User: What chemical problem does this site pose for a nanobody? The target is a DUF4440 domain-containing protein from Candidatus Koribacter versatilis.

Target sequence: MSSVEDEIRRVEERLRIAQLHCDPKVLDQLLDERMLLLSDGQPYFAKARIMEMYAPHAGPHLKSIHWRDSKIINFGTAAIVICRGEYISDQFNISLEFMRFWLHKGGQWKLIAGTISQPTTD

Starting nanobody: QVQLQESGGGLVQPGGSLRLSCIASGRASSPNLLGWFRQVPGKERTFVSGINGNDSSTYYVNSVKGRFTISRDRAKNTVYLQMNSLKPEDTAVYYCAAHSLRQYKTYWGQGTQVTVSS

The two are predicted to dock like this:
């Protein structure tokens, strides 16, 4: 029986790979229909936007994605992940700060909410 | 929420120059990539040049390197594309674009026509 932390590491890796390879099936499985993101002080329902941006024919041409300094806070049927995400392409390199909220529901982990910010360099 | 307005297109002879401008307005975070795409009728939009919104690194498609220069005025929220040594194959509608991973969205301007003909 896997620990919650092991299960969360697996879904975090699936999320990373699904974005990198623009895999809509895995994204659909991981993202809750009501997933709510807060960024730049504005909340929005994110699933449709994420699915559109990472559609196979329209996806960004990322060379790599890395989750750095990941911390998992275990609440049993819920977990919070905090990490720094590095996104690398031919046109940009960007570092983002994530907080992701996972909920175990219907026998699987779903990403239900999160925040995204960009660190200030100055 | 972001609105992009292009200007500076026109008709020019081969070897000539044009300077495109793109003014961003509205409430938005800084984009991850701000730049220019172009579209010839019947074909998909293609990347021309961009500026990384974080570190201001610049990028160009090979066909325009050495001829086009992208620059940014942060105080005016404006991106420029200086187009020198223009060729007929540069004829297209040029679109300003802002790409945001924090919002999972690409914002587009309405486009400005550039025509290079003798």
């Amino acid at each position: 029986m896997s620990s919650v932390e092991d299960e969360i590491r697996r879904v975090e890796e699936r999320l990373r790979i699904a974005q990198l390879h623009c895999d809509p099936k895995v994204l659909d499985q991981l993202l809750d229909e009501r997933m709510l993101l807060l960024s730049d002080g504005q909340p929005y329902f994110a699933k449709a936007r994420i699915m559109e941006m990472y559609a196979p024919h329209a996806g960004p041409h990322l060379k790599s994605i890395h989750w750095r300094d990941s911390k998992i806070i275990n609440f049993g049927t819920a977990a919070i992940v905090i990490c720094r995400g590095e996104y690398i392409s031919d046109q940009f390199n960007i570092s983002l700060e994530f907080m992701r909220f996972w909920l175990h529901k219907g026998g699987q982990w779903k990403l239900i909410a999160g925040t995204i910010s960009q660190p200030t360099t100055d | 929420q972001v609105q992009l307005q292009e200007s500076g297109g026109g008709l020019v002879q081969p070897g000539g120059s044009l300077r495109l401008s793109c003014i961003a307005s509205g409430r938005a975070s800084s984009p991850n990539l701000l730049g220019w795409f172009r579209q010839v009728p019947g074909k998909e939009r293609t990347f021309v040049s961009g500026i990384n919104g974080n570190d201001s690194s610049t990028y160009y498609v090979n066909s325009v390197k050495g001829r086009f220069t992208i620059s940014r005025d942060r105080a005016k929220n404006t991106v420029y594309l200086q187009m020198n040594s223009l060729k007929p194959e540069d004829t297209a509608v040029y679109y300003c674009a802002a790409h945001s991973l924090r919002q999972y969205k690409t914002y587009w301007g309405q486009g400005t026509q550039v025509t290079v003909s003798s």

Advisor: The site mixes greasy side chains with charged and polar groups, so a binder must cover the former without stranding the latter. The target's helical I50, M53 and Y54 and strand residues L37, I94 and I116 offer nonpolar surface, while S39, D40 and R49 offer polar partners. Numbering is sequential along each chain, not an antibody scheme. All structures and binding changes here are computed, not measured.

User: How does the binder's N32→M, in CDR1, fare?

Advisor: It ranks lower than the starting design. Asparagine rests against the target's I94, whereas methionine only grazes it. The binder shifts, and its L33, F47 and Y59 lose contact with the target's Q91.

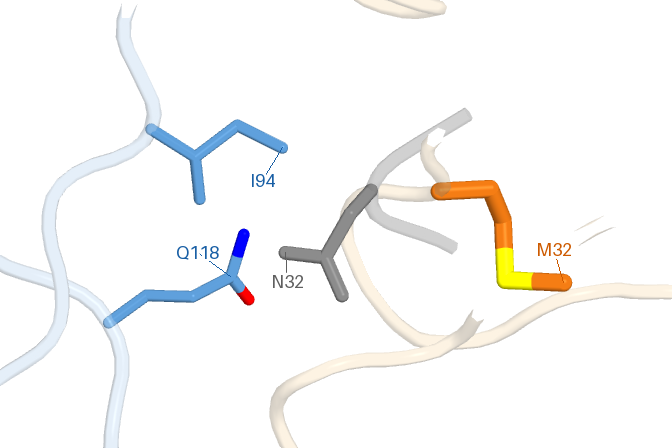
N32→M near the target's I94 and Q118, with the old side chain gray, the new one orange and target residues blue. These views use one predicted model apiece and draw its polar contacts as dashes; the text counts only contacts that most of the models share.

User: And N32→D?

Advisor: Predicted affinity rises, making this mutant the best design so far. Aspartate, similar in shape, keeps the contact with the target's I94. The binder's L101 now reaches I94 too, and its Y59 gains a hydrogen bond to the target's N93 backbone, though some contacts with residues 90–92 disappear. The benefit may be indirect.

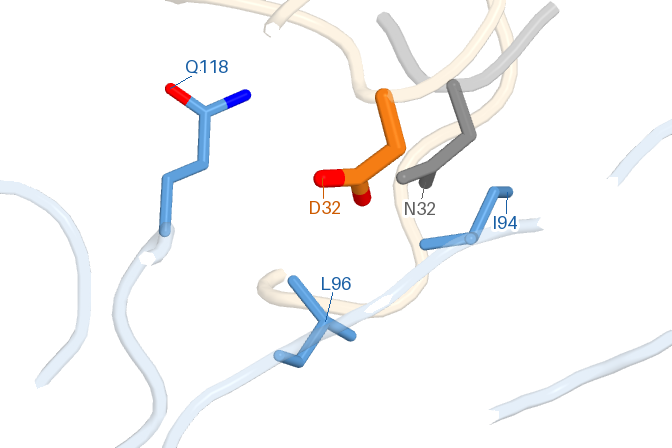
N32→D with the target's I94, L96 and Q118.

User: With D32 carried forward, what about N52→D in CDR2?

Advisor: The calculation strongly disfavors it and finds no reliable binding pose. Asparagine hydrogen-bonds to the target's N93 backbone. Its amide can donate a hydrogen bond and a carboxylate cannot, which may explain the loss.

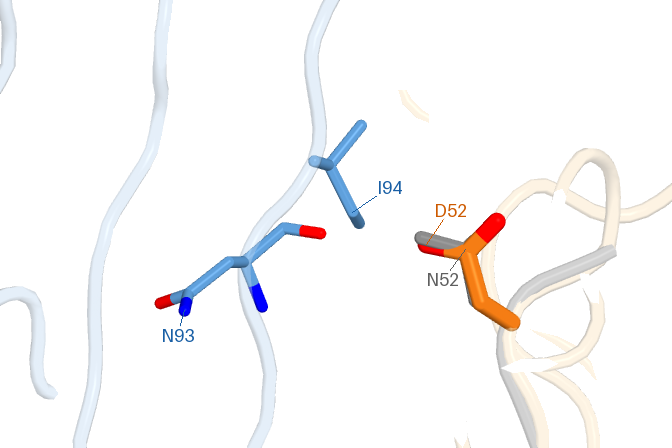
N52→D laid onto the earlier pose, with the target's N93 and I94.

User: What does L101→K do in CDR3?

Advisor: It comes out far behind in the prediction, with no dependable pose. Leucine lies against the target's Y87, I94 and L96, a largely nonpolar patch that may accommodate a long, positive side chain poorly.

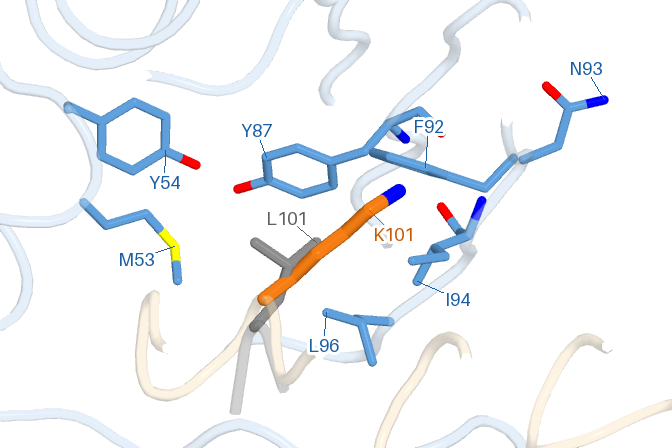
L101→K laid onto the earlier pose, near the target's Y87, I94 and L96.

User: How about Y104→T, also in CDR3?

Advisor: This mutant is inferior by the score. Tyrosine spans the target's L37, R49, I50, M53, Y54 and I116. Threonine adds a hydrogen bond to the target's Y44 but loses L37, Y54 and I116, apparently too short to fill the pocket.

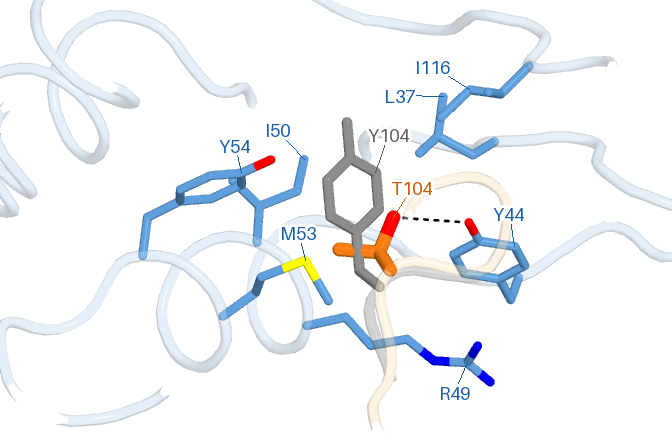
Y104→T with the target's L37, Y44, R49, I50, M53, Y54 and I116.

User: And Y104→F?

Advisor: It ranks about level with the best design so far, which keeps tyrosine. Phenylalanine touches the same target residues, suggesting that the ring does the work and the hydroxyl adds little.

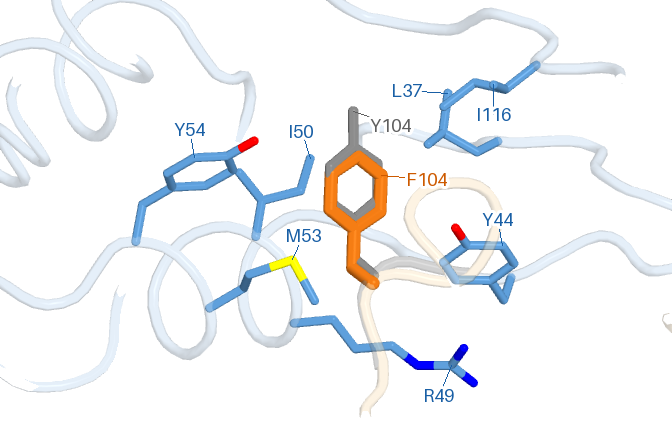
Y104→F among the target's L37, I50, M53, Y54 and I116.

User: What about Y104→V?

Advisor: Predicted affinity falls. Like threonine, valine retains the target's R49, I50 and M53 but misses L37, Y54 and I116. Being nonpolar seems insufficient without the ring's reach.

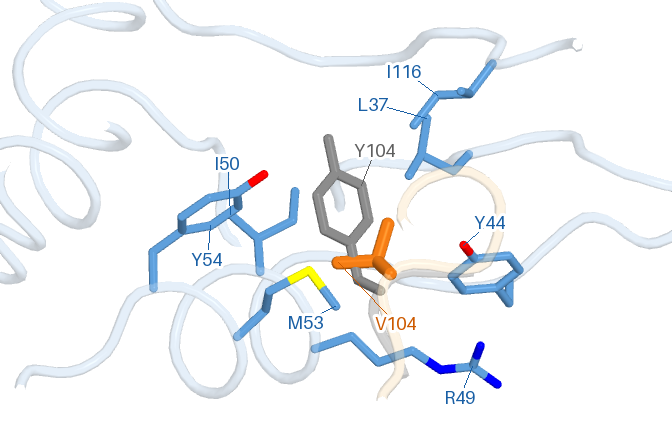
Y104→V with the target's L37, R49, I50, M53, Y54 and I116.

User: Where does L101→T land?

Advisor: It comes out behind in the prediction. Threonine still touches the target's Y87 and L96 but lets go of I94, and the binder's Y59 loses its bond to the target's N93 backbone. The shorter side chain probably covers this patch less well.

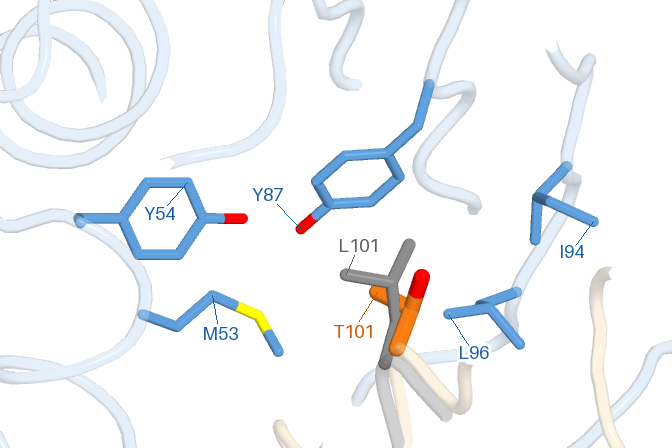
L101→T near the target's Y87, I94 and L96.

User: Back in CDR1, what does D32→Q do?

Advisor: The calculation disfavors it. Glutamine still contacts the target's I94, but the binder's N52 and Y59 both lose their bonds to the target's N93 backbone. The longer side chain may nudge the binder out of register, which new hydrogen bonds from CDR3 do not seem to offset.

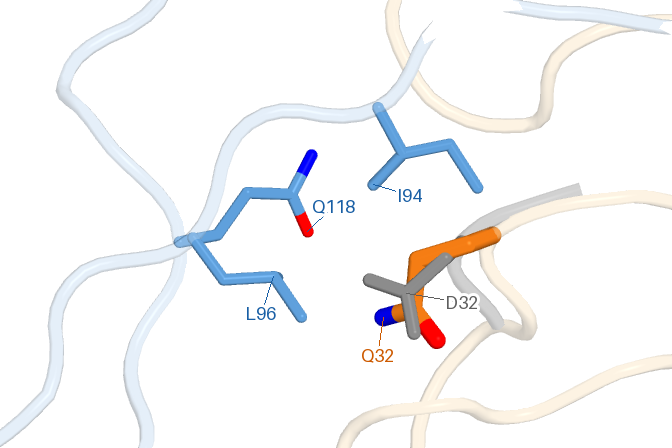
D32→Q with the target's I94, L96 and Q118.

User: And Q103→E in CDR3?

Advisor: It ranks lower. Glutamine hydrogen-bonds to the target's S39 backbone and R49, and leans on Y44. Of these, glutamate keeps only the bond from its own backbone to R49. The target's positive R49 might look like a partner, but the new charge sits close to its negative D40, probably causing repulsion.

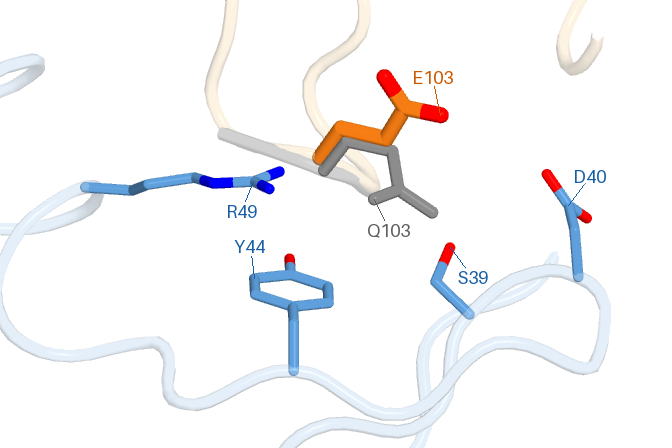
Q103→E with the target's S39, D40, Y44 and R49.

User: What happens next door with R102→W?

Advisor: Predicted affinity falls sharply, and no convincing pose emerges. Arginine forms a salt bridge with the target's D40 and lies along L96, I116, S117 and Q118, while its backbone bonds to S39 and Y44. A rigid, uncharged indole cannot form that salt bridge and may not fit the space.

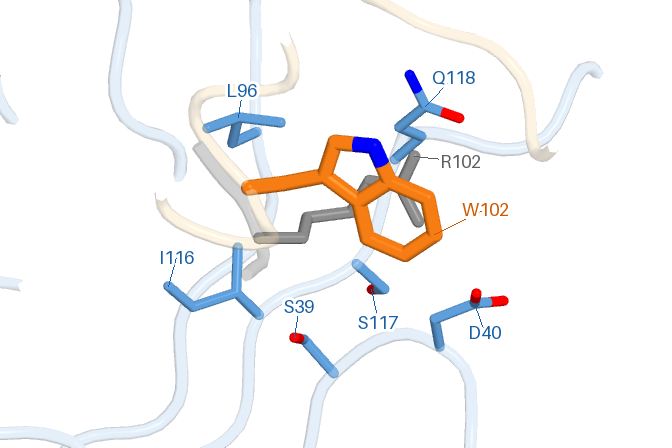
R102→W near the target's S39, D40, L96, I116 and Q118.

User: How does L33→A in CDR1 compare?

Advisor: It comes out far ahead in the prediction and becomes the best design so far. Leucine touches the target's F92, while alanine touches both F92 and I94. The binder's Y59 gains contact with the target's D90 and another hydrogen bond to N93. Removing bulk plausibly lets the surfaces settle closer.

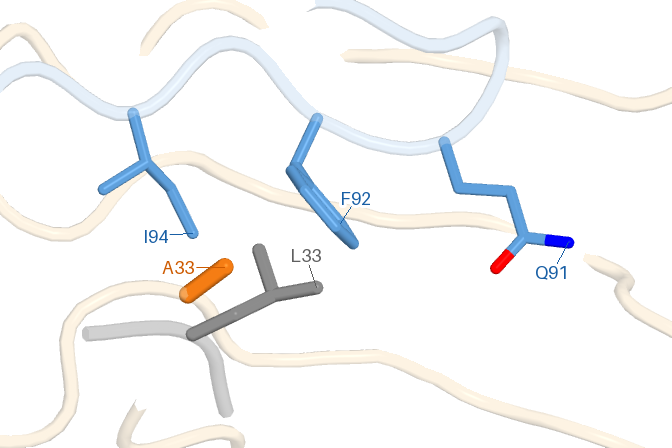
L33→A with the target's Q91, F92 and I94.

User: With D32 and A33 both in place, what about N52→E?

Advisor: This mutant is far inferior by the score. Asparagine's bond to the target's N93 backbone gives way to glutamate contacts with P60 and H61. The binder moves, pulling its D32 off the target's I94 and its A33 off F92. Both acids at position 52 thus fare badly, consistent with a need for a neutral hydrogen-bond donor.

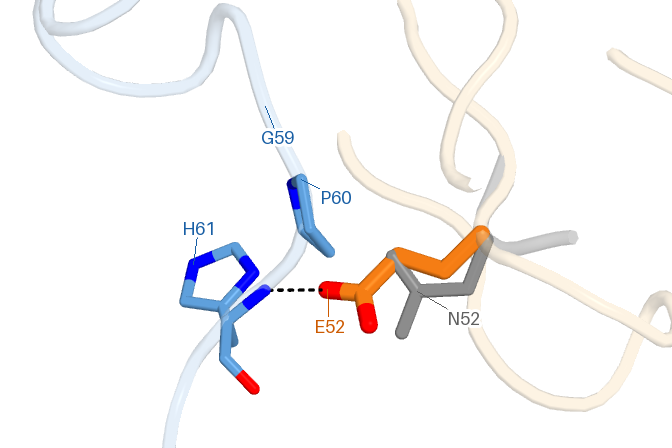
N52→E with the old binder laid onto the new pose, near the target's G59, P60 and H61.

User: And Y59→D, in CDR2?

Advisor: It ranks much lower. Tyrosine covers the target's D90, Q91 and F92 and hydrogen-bonds to both the backbone and side chain of N93. Aspartate merely brushes D90 and Q91, so the lost packing and hydrogen bonds likely share the blame.

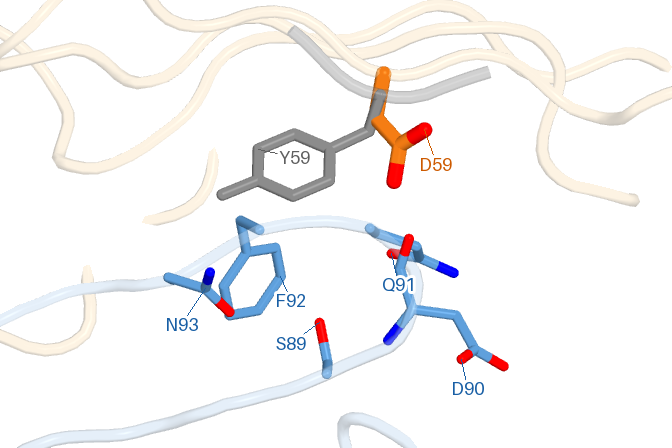
Y59→D beside the target's D90, Q91, F92 and N93.

User: What does D32→W give?

Advisor: It is heavily disfavored by the calculation, which yields no trustworthy pose. Aspartate here touches the target's I94 and hydrogen-bonds to Q118. Taken with methionine and glutamine, tryptophan suggests that this position suits a short side chain.

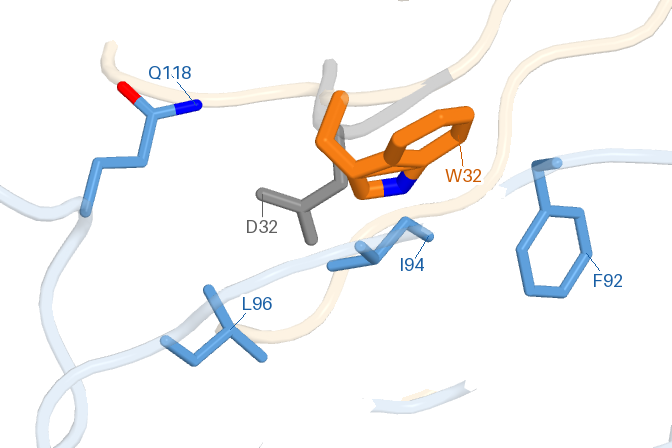
D32→W laid onto the earlier pose, with the target's F92, I94, L96 and Q118.

User: How about L101→S?

Advisor: Predicted affinity falls. Leucine now contacts the target's M53, Y87 and I94, whereas serine only skims I94, L96 and I116. As with threonine, a small side chain seems to leave the patch underfilled.

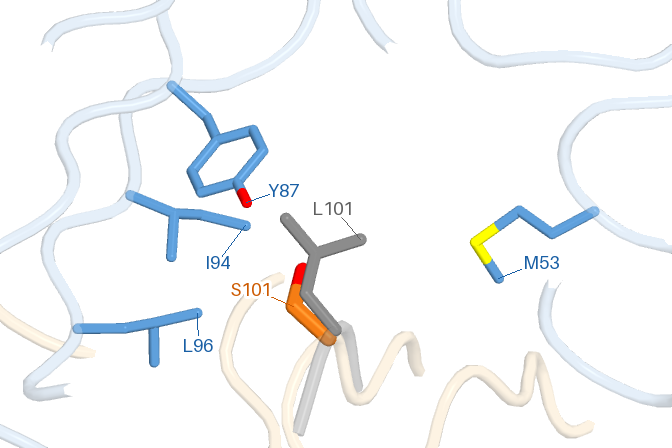
L101→S with the target's M53, Y87, I94 and L96.

User: How does Y104→F fare now that A33 is present?

Advisor: The prediction is essentially unchanged, and tyrosine stays. Either ring reaches the same target residues, so the hydroxyl again looks dispensable.

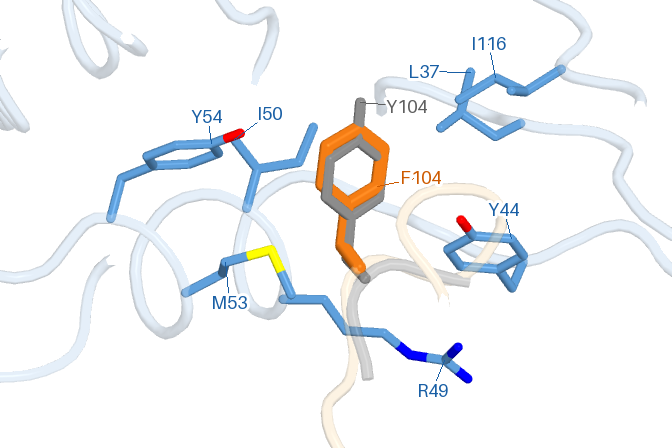
Y104→F near the target's L37, R49, I50, M53, Y54 and I116.

User: And L101→E?

Advisor: It roughly ties by the score, so leucine remains. Glutamate gives up the target's M53 and I94 but keeps Y87, touches L96 and hydrogen-bonds to Y54. That bond may repay the lost packing, so the position need not be strictly nonpolar.

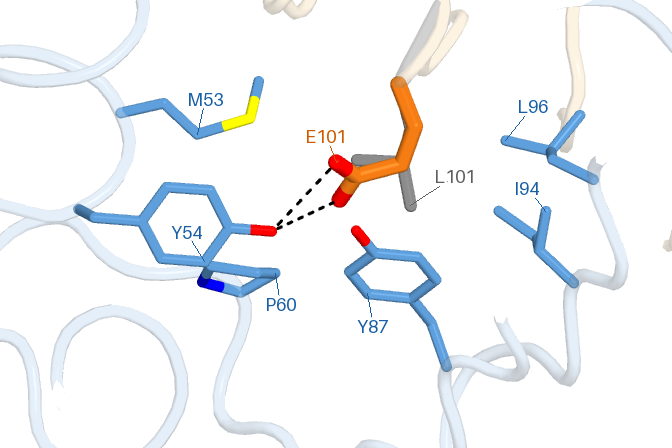
L101→E with the target's M53, Y54, Y87, I94 and L96.

User: Which design is best overall?

Advisor: The one carrying N32→D and L33→A. It ranks far higher than the start, with a confidently predicted interface.

Final sequence: QVQLQESGGGLVQPGGSLRLSCIASGRASSPDALGWFRQVPGKERTFVSGINGNDSSTYYVNSVKGRFTISRDRAKNTVYLQMNSLKPEDTAVYYCAAHSLRQYKTYWGQGTQVTVSS

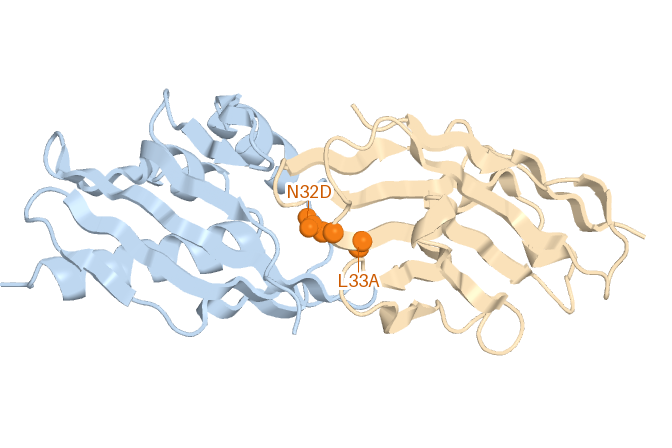
The final complex, with the target pale blue, the binder pale orange and side chains that differ from the start as orange spheres.

User: What does this target want from a binder?

Advisor: In CDR3, the predictions favor an aromatic ring at 104, tyrosine or phenylalanine, spanning the pocket lined by the target's L37, I50, M53, Y54 and I116. They favor arginine at 102 to pair with the target's D40, and neutral glutamine at 103 to meet its S39 and R49. Position 101 suits leucine, or a glutamate that reaches the target's Y54.

Around the target's residues 90–94, the predictions favor compact CDR1 side chains, D32 and A33, with the binder's N52 and Y59 hydrogen-bonding to the target's N93.

They argue against long or bulky side chains at binder position 32, acids at 52, 59 or 103, small residues at 101 or 104, lysine at 101 and tryptophan at 102.